Shaping a nanobody against a RelE family toxin

A binder for this site has to cover exposed hydrophobic side chains while satisfying the charges and backbone groups that lie among them. The target is a RelE family toxin from a toxin-antitoxin system of the Parcubacteria group, and the binder is a nanobody.

Target sequence: MFMGYQYKTFFFGNVKEFINSLSLKDQEKVIGAATTLGNGEFRSVSVKQLKGELKELRVKRYRLIFFIHTNTICFIRIFIKKSQKTPKNEIELAEKIYKLYTNK

Starting nanobody: EVQLVESGGGLVQAGGSLRLSCAASGFEESGDIDYWYRQAPGKEREWVAAIMGKNWWTYADSVKGRFTISRDNSKNTVYLQMNSLKPEDTAVYYCNVELFVHGGWSQTYWGQGTQVTVSS

In silico complex, binder last:
């Protein structure tokens, strides 16, 4: 049953592959959180603003960097939390991915 | 069919150097992003380096200043020059290519990996 505004969700191939390598329980948690975002229910999941258009979905020990572009939520990086701060080089990489993807 | 083949791994003493290669075939166009990842036994796969286009690259903090990623477009090959190797660099190293396709999708390709072992 649909509720409110909906987004398409898109995972980079290496993000999807990382998720598929997780335990079934962890896969369900990550995919469930991403689906919740896709349903427009941002208050129901843990999201942090990073820089510019970049946001971070936080699920258990996993962090997914995403942006929203033309009604699509694009998950472009996934990594395991090592500290409370997102690593600077992950943000740099994600910024460059964002620019490359949106210029295509 | 797209294939990525890594080579250049081996056993090296701490402080030594190795150069890894990732030869790509079967691509209609070059990949949009080239990565190196590594995975030690019992640990999660870890991002090491990325290169995009002619003029942009970056590294994980653990290898910055010691490793250099580069690309030879004429050979469709990506390299990882690894200097000042430490025992903690011991891992299987994988190249990974991300290709953007029409409609905002991406495809990812992985090599089979090449073992790097750094002895103290």
């Amino acid at each position: 049953m649909f509720m409110g505004y909906q987004y398409k969700t898109f995972f980079f191939g290496n993000v999807k592959e990382f998720i598929n390598s997780l335990s079934l329980k962890d896969q369900e948690k990550v995919i469930g959180a991403a689906t919740t975002l896709g349903n427009g229910e941002f208050r129901s999941v843990s999201v942090k603003q990073l820089k510019g258009e970049l946001k971070e979905l936080r699920v258990k020990r996993y962090r997914l960097i995403f942006f929203i572009h033309t009604n699509t939520i694009c998950f472009i990086r996934i990594f395991i939390k090592k500290s409370q701060k997102t690593p600077k080089n992950e943000i740099e990489l994600a910024e460059k991915i964002y620019k490359l993807y949106t210029n295509k | 069919e797209v294939q990525l083949v890594e080579s250049g791994g081996g056993l090296v003493q701490a402080g030594g150097s190795l150069r890894l290669s990732c030869a790509a075939s079967g691509f209609e166009e070059s990949g949009d992003i080239d990565y190196w990842y590594r995975q030690a036994p019992g640990k999660e796969r870890e991002w090491v380096a990325a290169i995009m286009g002619k003029n942009w690259w970056t590294y994980a903090d653990s290898v910055k200043g010691r490793f250099t990623i580069s690309r030879d477009n004429s050979k469709n090959t990506v390299y990882l020059q690894m200097n000042s190797l430490k025992p903690e660099d011991t891992a299987v190293y994988y190249c990974n290519v991300e290709l953007f396709v029409h409609g905002g999708w991406s495809q990812t390709y992985w090599g089979q990996g090449t073992q790097v072992t750094v002895s103290s």

All structures and outcomes here are computed, and none has been checked by experiment. Numbering runs sequentially along each chain and follows no antibody scheme. Each mutant carries a change in the nanobody and is compared with the best design so far, the incumbent, from which it is made.

Versus the starting design, the Y35L mutant is predicted to be a far weaker binder. The tyrosine, in CDR1, rests against target L93. With leucine there is no reliable model of the complex, so contacts cannot explain the loss. Tyrosine stays.

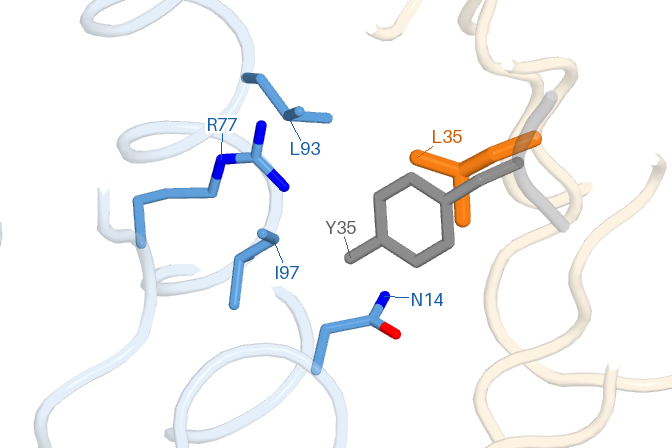
Y35L near target N14, R77, L93 and I97, with the old side chain gray, the new one orange and target residues blue. The close-ups each come from a single predicted structure, whose polar contacts are dashed; only those that persist from model to model count as bonds in the text.

Introducing Y59F into CDR2 raises the predicted affinity. Both residues hydrogen-bond to target N89 through their backbone, so the contacts do not show why removing the hydroxyl helps. This mutant becomes the incumbent.

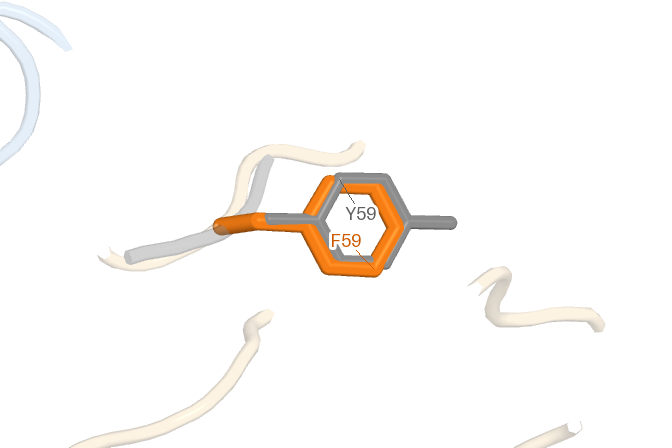
Y59F, with no target residue close enough to be drawn.

With T108E, the modelled affinity falls sharply. The CDR3 threonine lies against target G13, whereas the mutant cannot be placed with confidence. A longer, negative side chain may be unwelcome near target E17. Threonine stays.

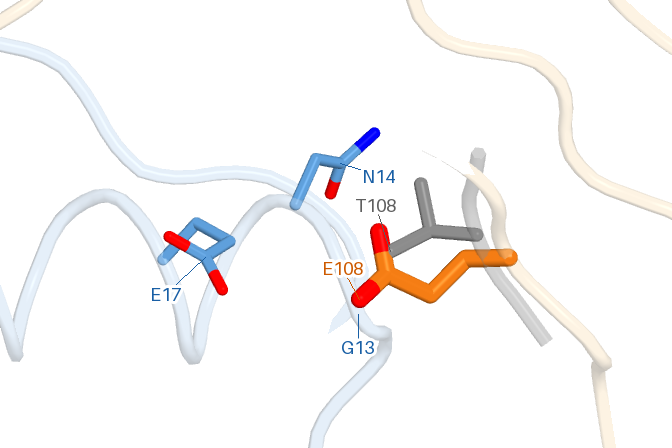
T108E beside target G13, N14 and E17.

Mutant F100T behaves in the prediction as a poorer binder. The CDR3 phenylalanine nestles among target F12, L100, Y101 and K104. Threonine only grazes them, and the backbone hydrogen bond from binder G104 to target Y101 disappears. Threonine is probably too small and polar for this largely hydrophobic patch, and is not kept.

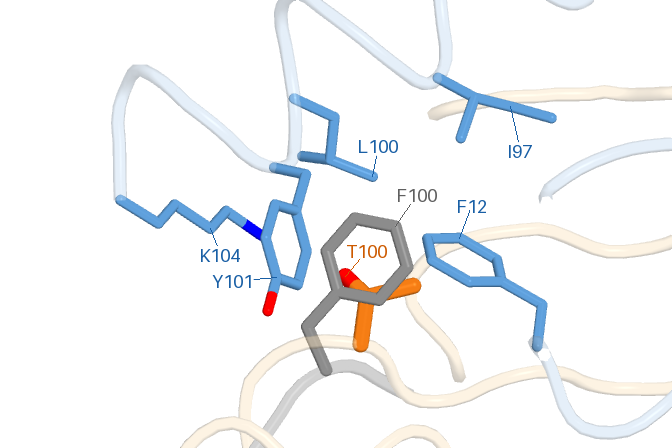
F100T among target F12, I97, L100, Y101 and K104.

Carrying E98R, the nanobody is expected to bind far more weakly than the incumbent. The CDR3 glutamate touches target F12 and hydrogen-bonds to the backbone of target G13. The mutant has no trustworthy pose, but arginine is longer and cannot accept such a bond, which may account for the loss. Glutamate stays.

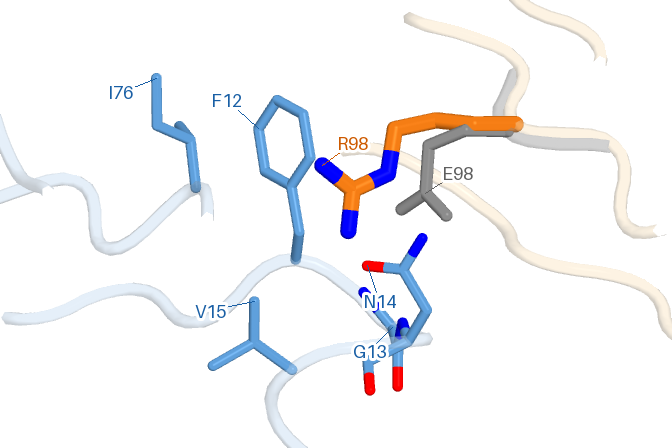
E98R laid onto the earlier design's pose, near target F12, G13, N14, V15 and I76.

The predicted effect of S106N on affinity is strongly detrimental. In this incumbent the CDR3 serine only brushes target F10, F12 and G13, and the mutant yields no dependable complex. Such light contacts leave the size of the loss unexplained. The change is dropped.

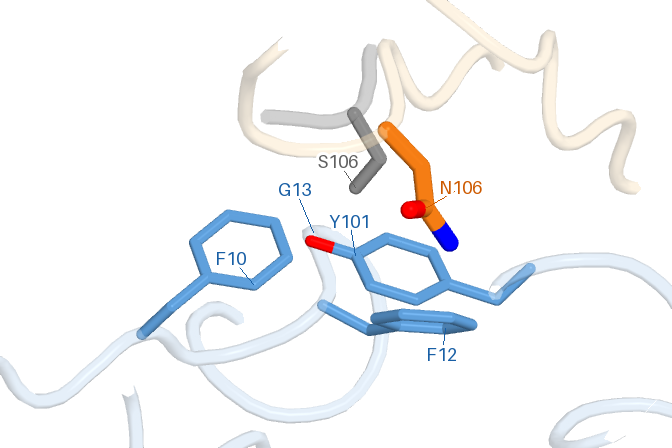
S106N laid onto the earlier design's pose, near target F10, F12, G13 and Y101.

Versus the incumbent, the F100I mutant is predicted to be the stronger binder. Isoleucine meets target F12, L100, Y101 and K104, just as phenylalanine does. It branches like threonine but is larger and wholly nonpolar, which suggests that the patch rewards hydrophobic fit without needing a ring. The incumbent is now Y59F/F100I.

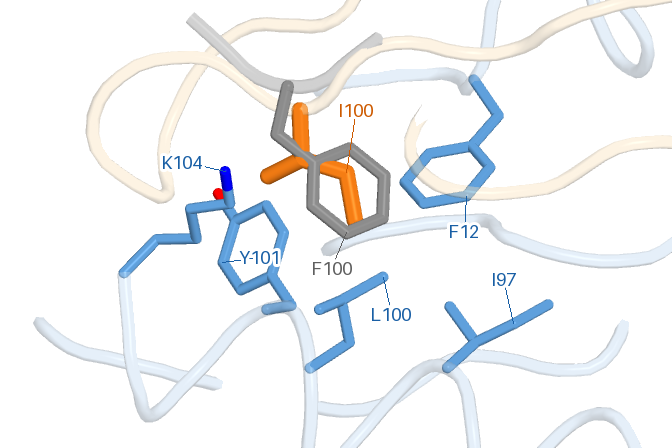
F100I among target F12, I97, L100, Y101 and K104.

Introducing S106R greatly lowers the computed affinity. Serine now sits against target F10 and hydrogen-bonds to the backbone of target G13. Arginine reaches target F10 and F12 but gives up that bond, and the pose shifts. Binder W56 gains contact with target L100 while binder D32 and I33 lose it, and the salt bridge from D32 to target K104 breaks. Arginine seems too bulky for the original arrangement, and serine stays.

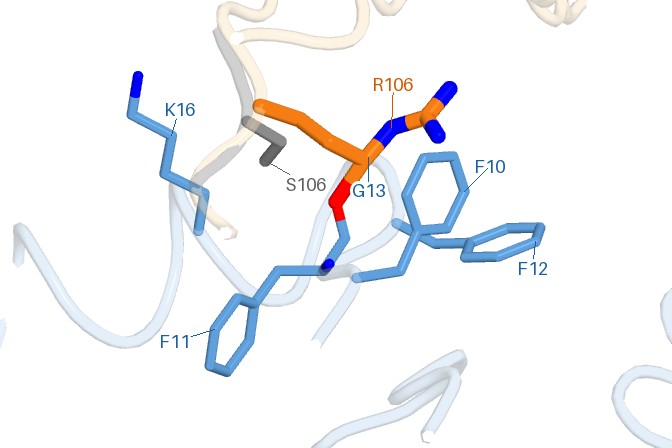
S106R with the old binder laid onto the new pose, near target F10, F11, F12, G13 and K16.

With I100Y, the predicted affinity falls. Tyrosine keeps isoleucine's contacts with target F12, L100 and Y101 but loses target K104, whose salt bridge to binder D32 also goes. A long ring with a polar tip may disturb this lysine. Isoleucine stays.

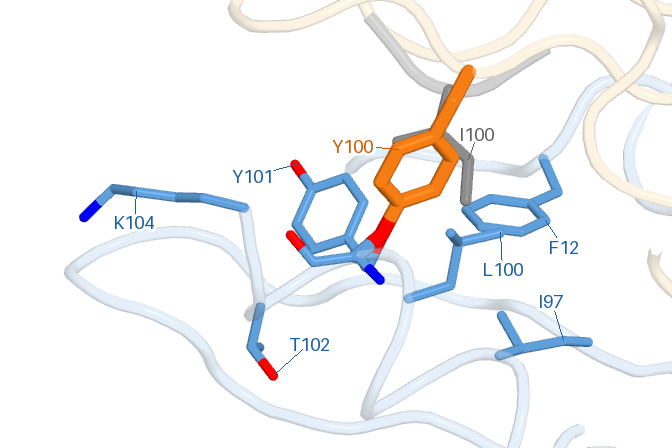
I100Y among target F12, I97, L100, Y101 and K104.

Mutant Y35L, made this time on the current incumbent, is modelled as a severely compromised binder. Tyrosine lightly touches target F12, N14, R77, L93 and I97, and leucine no longer reaches F12 or I97. Binder Y37 and E98 gain contacts with target N14, but E98 loses its bond to the backbone of target G13. The ring may fill space that keeps its neighbours in position. It is retained.

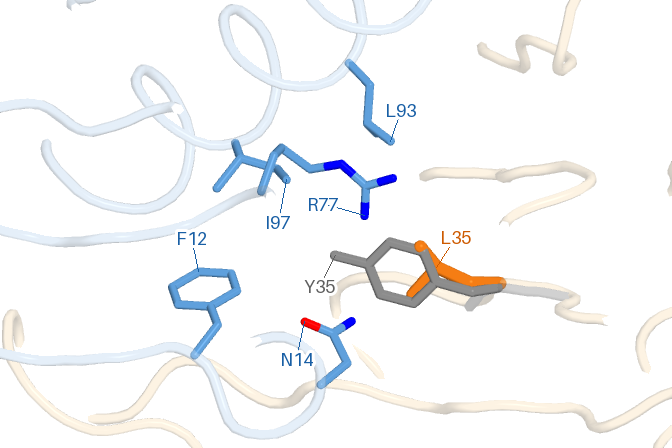
Y35L near target F12, N14, R77, L93 and I97.

Carrying F59Y, the nanobody is expected to be a weaker binder than the incumbent. The backbone bond to target N89 persists, so again the contacts offer no reason. The reversal does show that the preference for phenylalanine holds with isoleucine at binder position 100, and F59 stays.

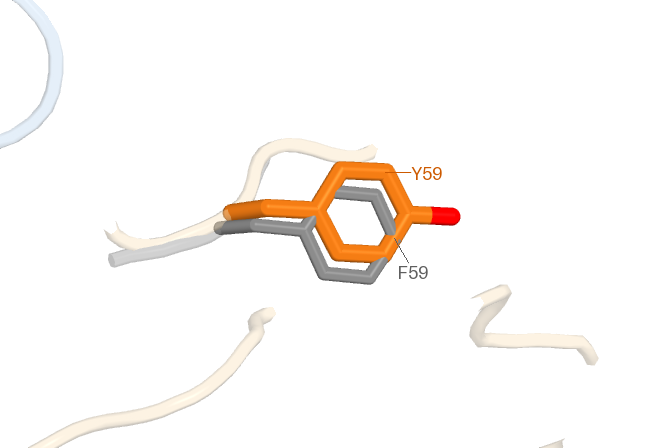
F59Y, with no target residue close enough to be drawn.

For T108S, essentially no effect on affinity is expected. Serine lies against target G13 as threonine does, and binder W110 gains contact with target E17. Threonine's methyl group appears dispensable, but the incumbent stands.

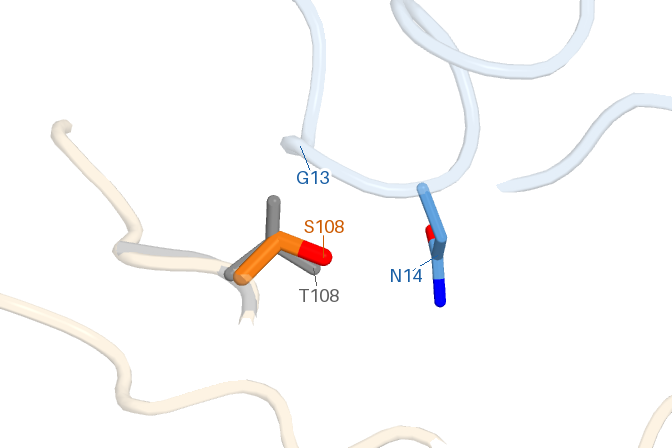
T108S beside target G13 and N14.

Versus the incumbent, the D32A mutant is predicted to be the weaker binder. The CDR1 aspartate leans on target L100 and forms a salt bridge with target K104, whereas alanine merely skims L100. Elsewhere, binder T58 and T108 gain hydrogen bonds, but binder A50 leaves target L93 and binder E98 loses its bonds to the backbone of target G13 and N14. The missing charge pair is a likely cause, though these rearrangements may contribute. Aspartate stays.

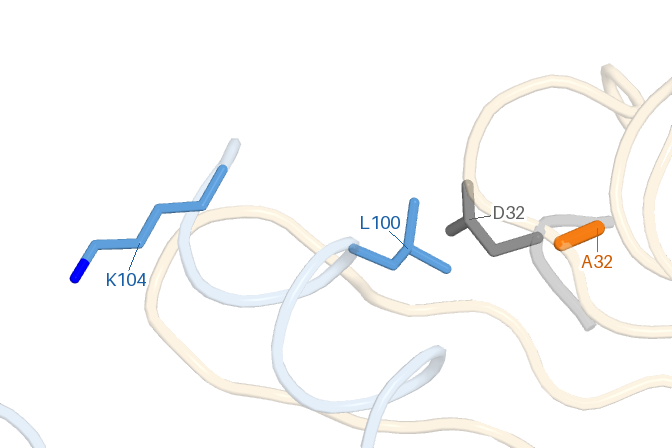
D32A beside target L100 and K104.

Introducing T108V leaves the modelled affinity about the same. Valine keeps the contact with target G13 and adds target N14, while binder E98 loses its hold on target F12 and the adjoining backbone. Gain and loss may offset each other, and the hydroxyl seems unnecessary. The incumbent keeps threonine.

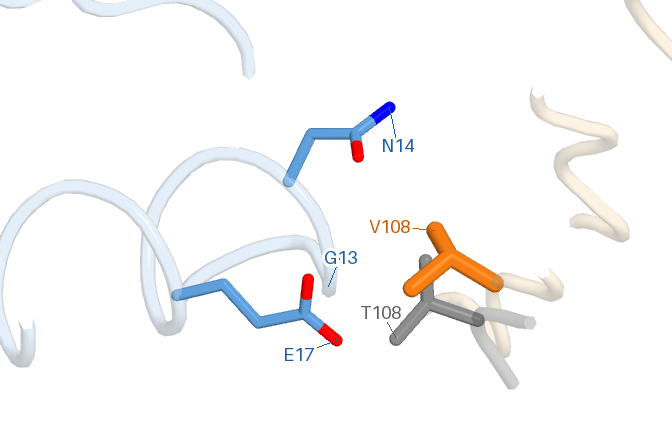
T108V beside target G13, N14 and E17.

With S106L, the computed affinity falls. Leucine covers target F10 and F12 but cannot make serine's hydrogen bond to target G13. Binder E98 also loses target F12 and G13, while binder Y37 and R45 gain contacts with target N14 and E17, respectively. Added hydrophobic contact apparently does not replace a small polar group that fits close to the backbone. Serine stays.

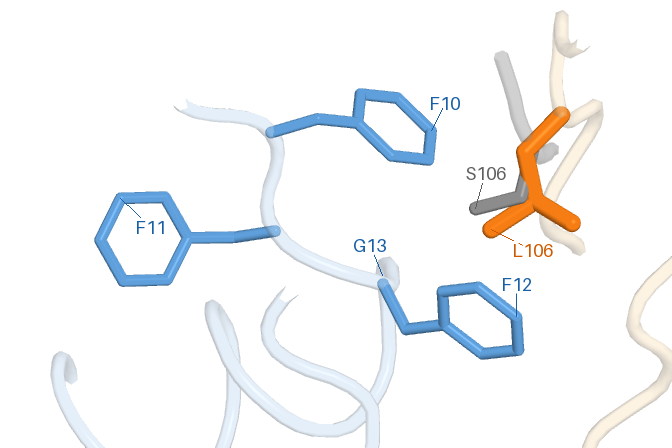
S106L near target F10, F11, F12 and G13.

Mutant W56Y behaves in the prediction as a much poorer binder. The CDR2 tryptophan spans E92, L93 and K96 on a target helix, and tyrosine retains only K96. Binder T58 picks up target L93, but binder D32, G104 and W110 lose contacts with target L100, Y101 and N14, respectively. The broad indole ring probably helps seat the whole interface, and it is retained.

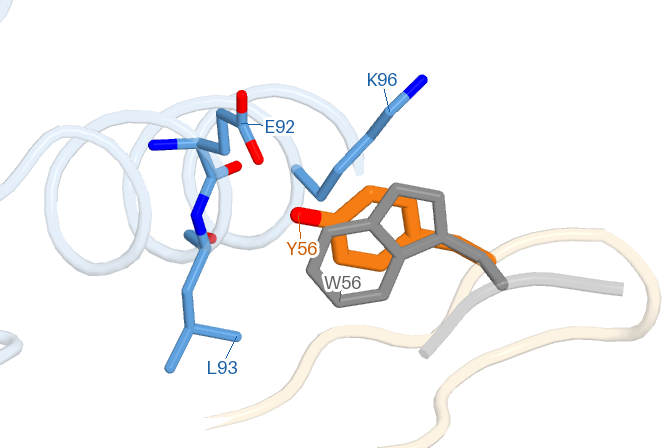
W56Y beside target E92, L93 and K96.

Carrying Y35M, the nanobody is predicted to bind more weakly than the incumbent. Methionine trades tyrosine's spread of light contacts for a firmer one with target L93. The penalty is milder than with leucine, perhaps because a long, flexible chain fills the ring's space better. Tyrosine stays.

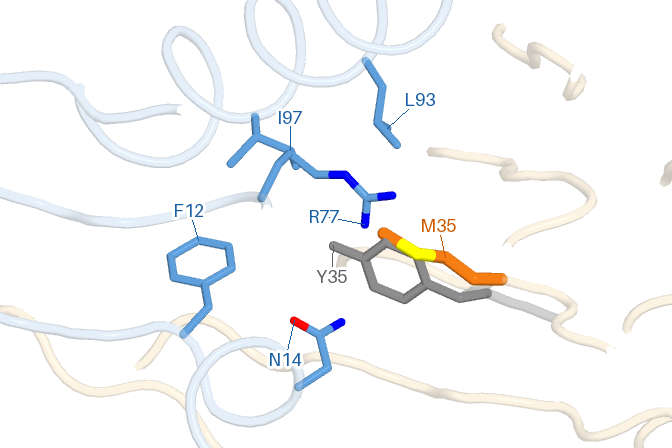
Y35M near target F12, N14, R77, L93 and I97.

The best design overall is Y59F/F100I. It is predicted to bind far better than the starting nanobody, and its interface is modelled with confidence.

Final nanobody: EVQLVESGGGLVQAGGSLRLSCAASGFEESGDIDYWYRQAPGKEREWVAAIMGKNWWTFADSVKGRFTISRDNSKNTVYLQMNSLKPEDTAVYYCNVELIVHGGWSQTYWGQGTQVTVSS

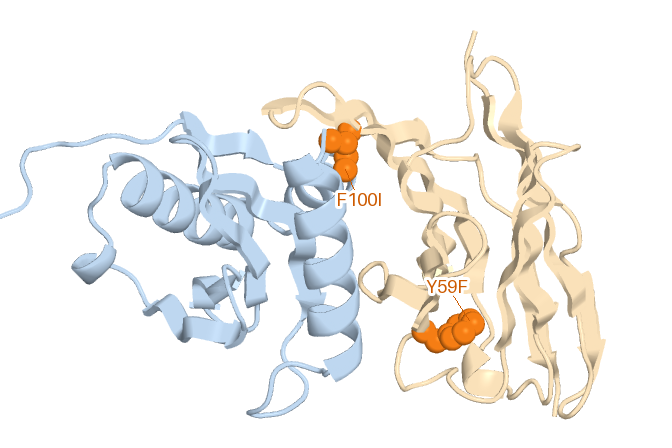
The final complex, with the target pale blue, the binder pale orange and the side chains changed by Y59F/F100I as orange spheres.

Against this target, the predictions favor hydrophobic side chains of well-matched shape. Binder position 100 does best with isoleucine against target F12, L100, Y101 and K104, and position 56 with tryptophan across target E92, L93 and K96. Binder I33, W47, A50 and M52 extend the cover over the target's helical surface, although no mutant tests them. The predictions also favor tyrosine at binder position 35 and phenylalanine at 59, preferences that direct contacts alone would hardly reveal.

Among the polar positions, the predictions favor binder D32 paired with target K104, and binder E98 and S106 hydrogen-bonded to the backbone around target G13. Binder position 108 accepts a small side chain, whether threonine, serine or valine. The changes they advise against in the binder are removing the charge at 32, reversing it at 98, adding glutamate at 108, enlarging 106, placing threonine or tyrosine at 100, and giving up ring area at 35 or 56.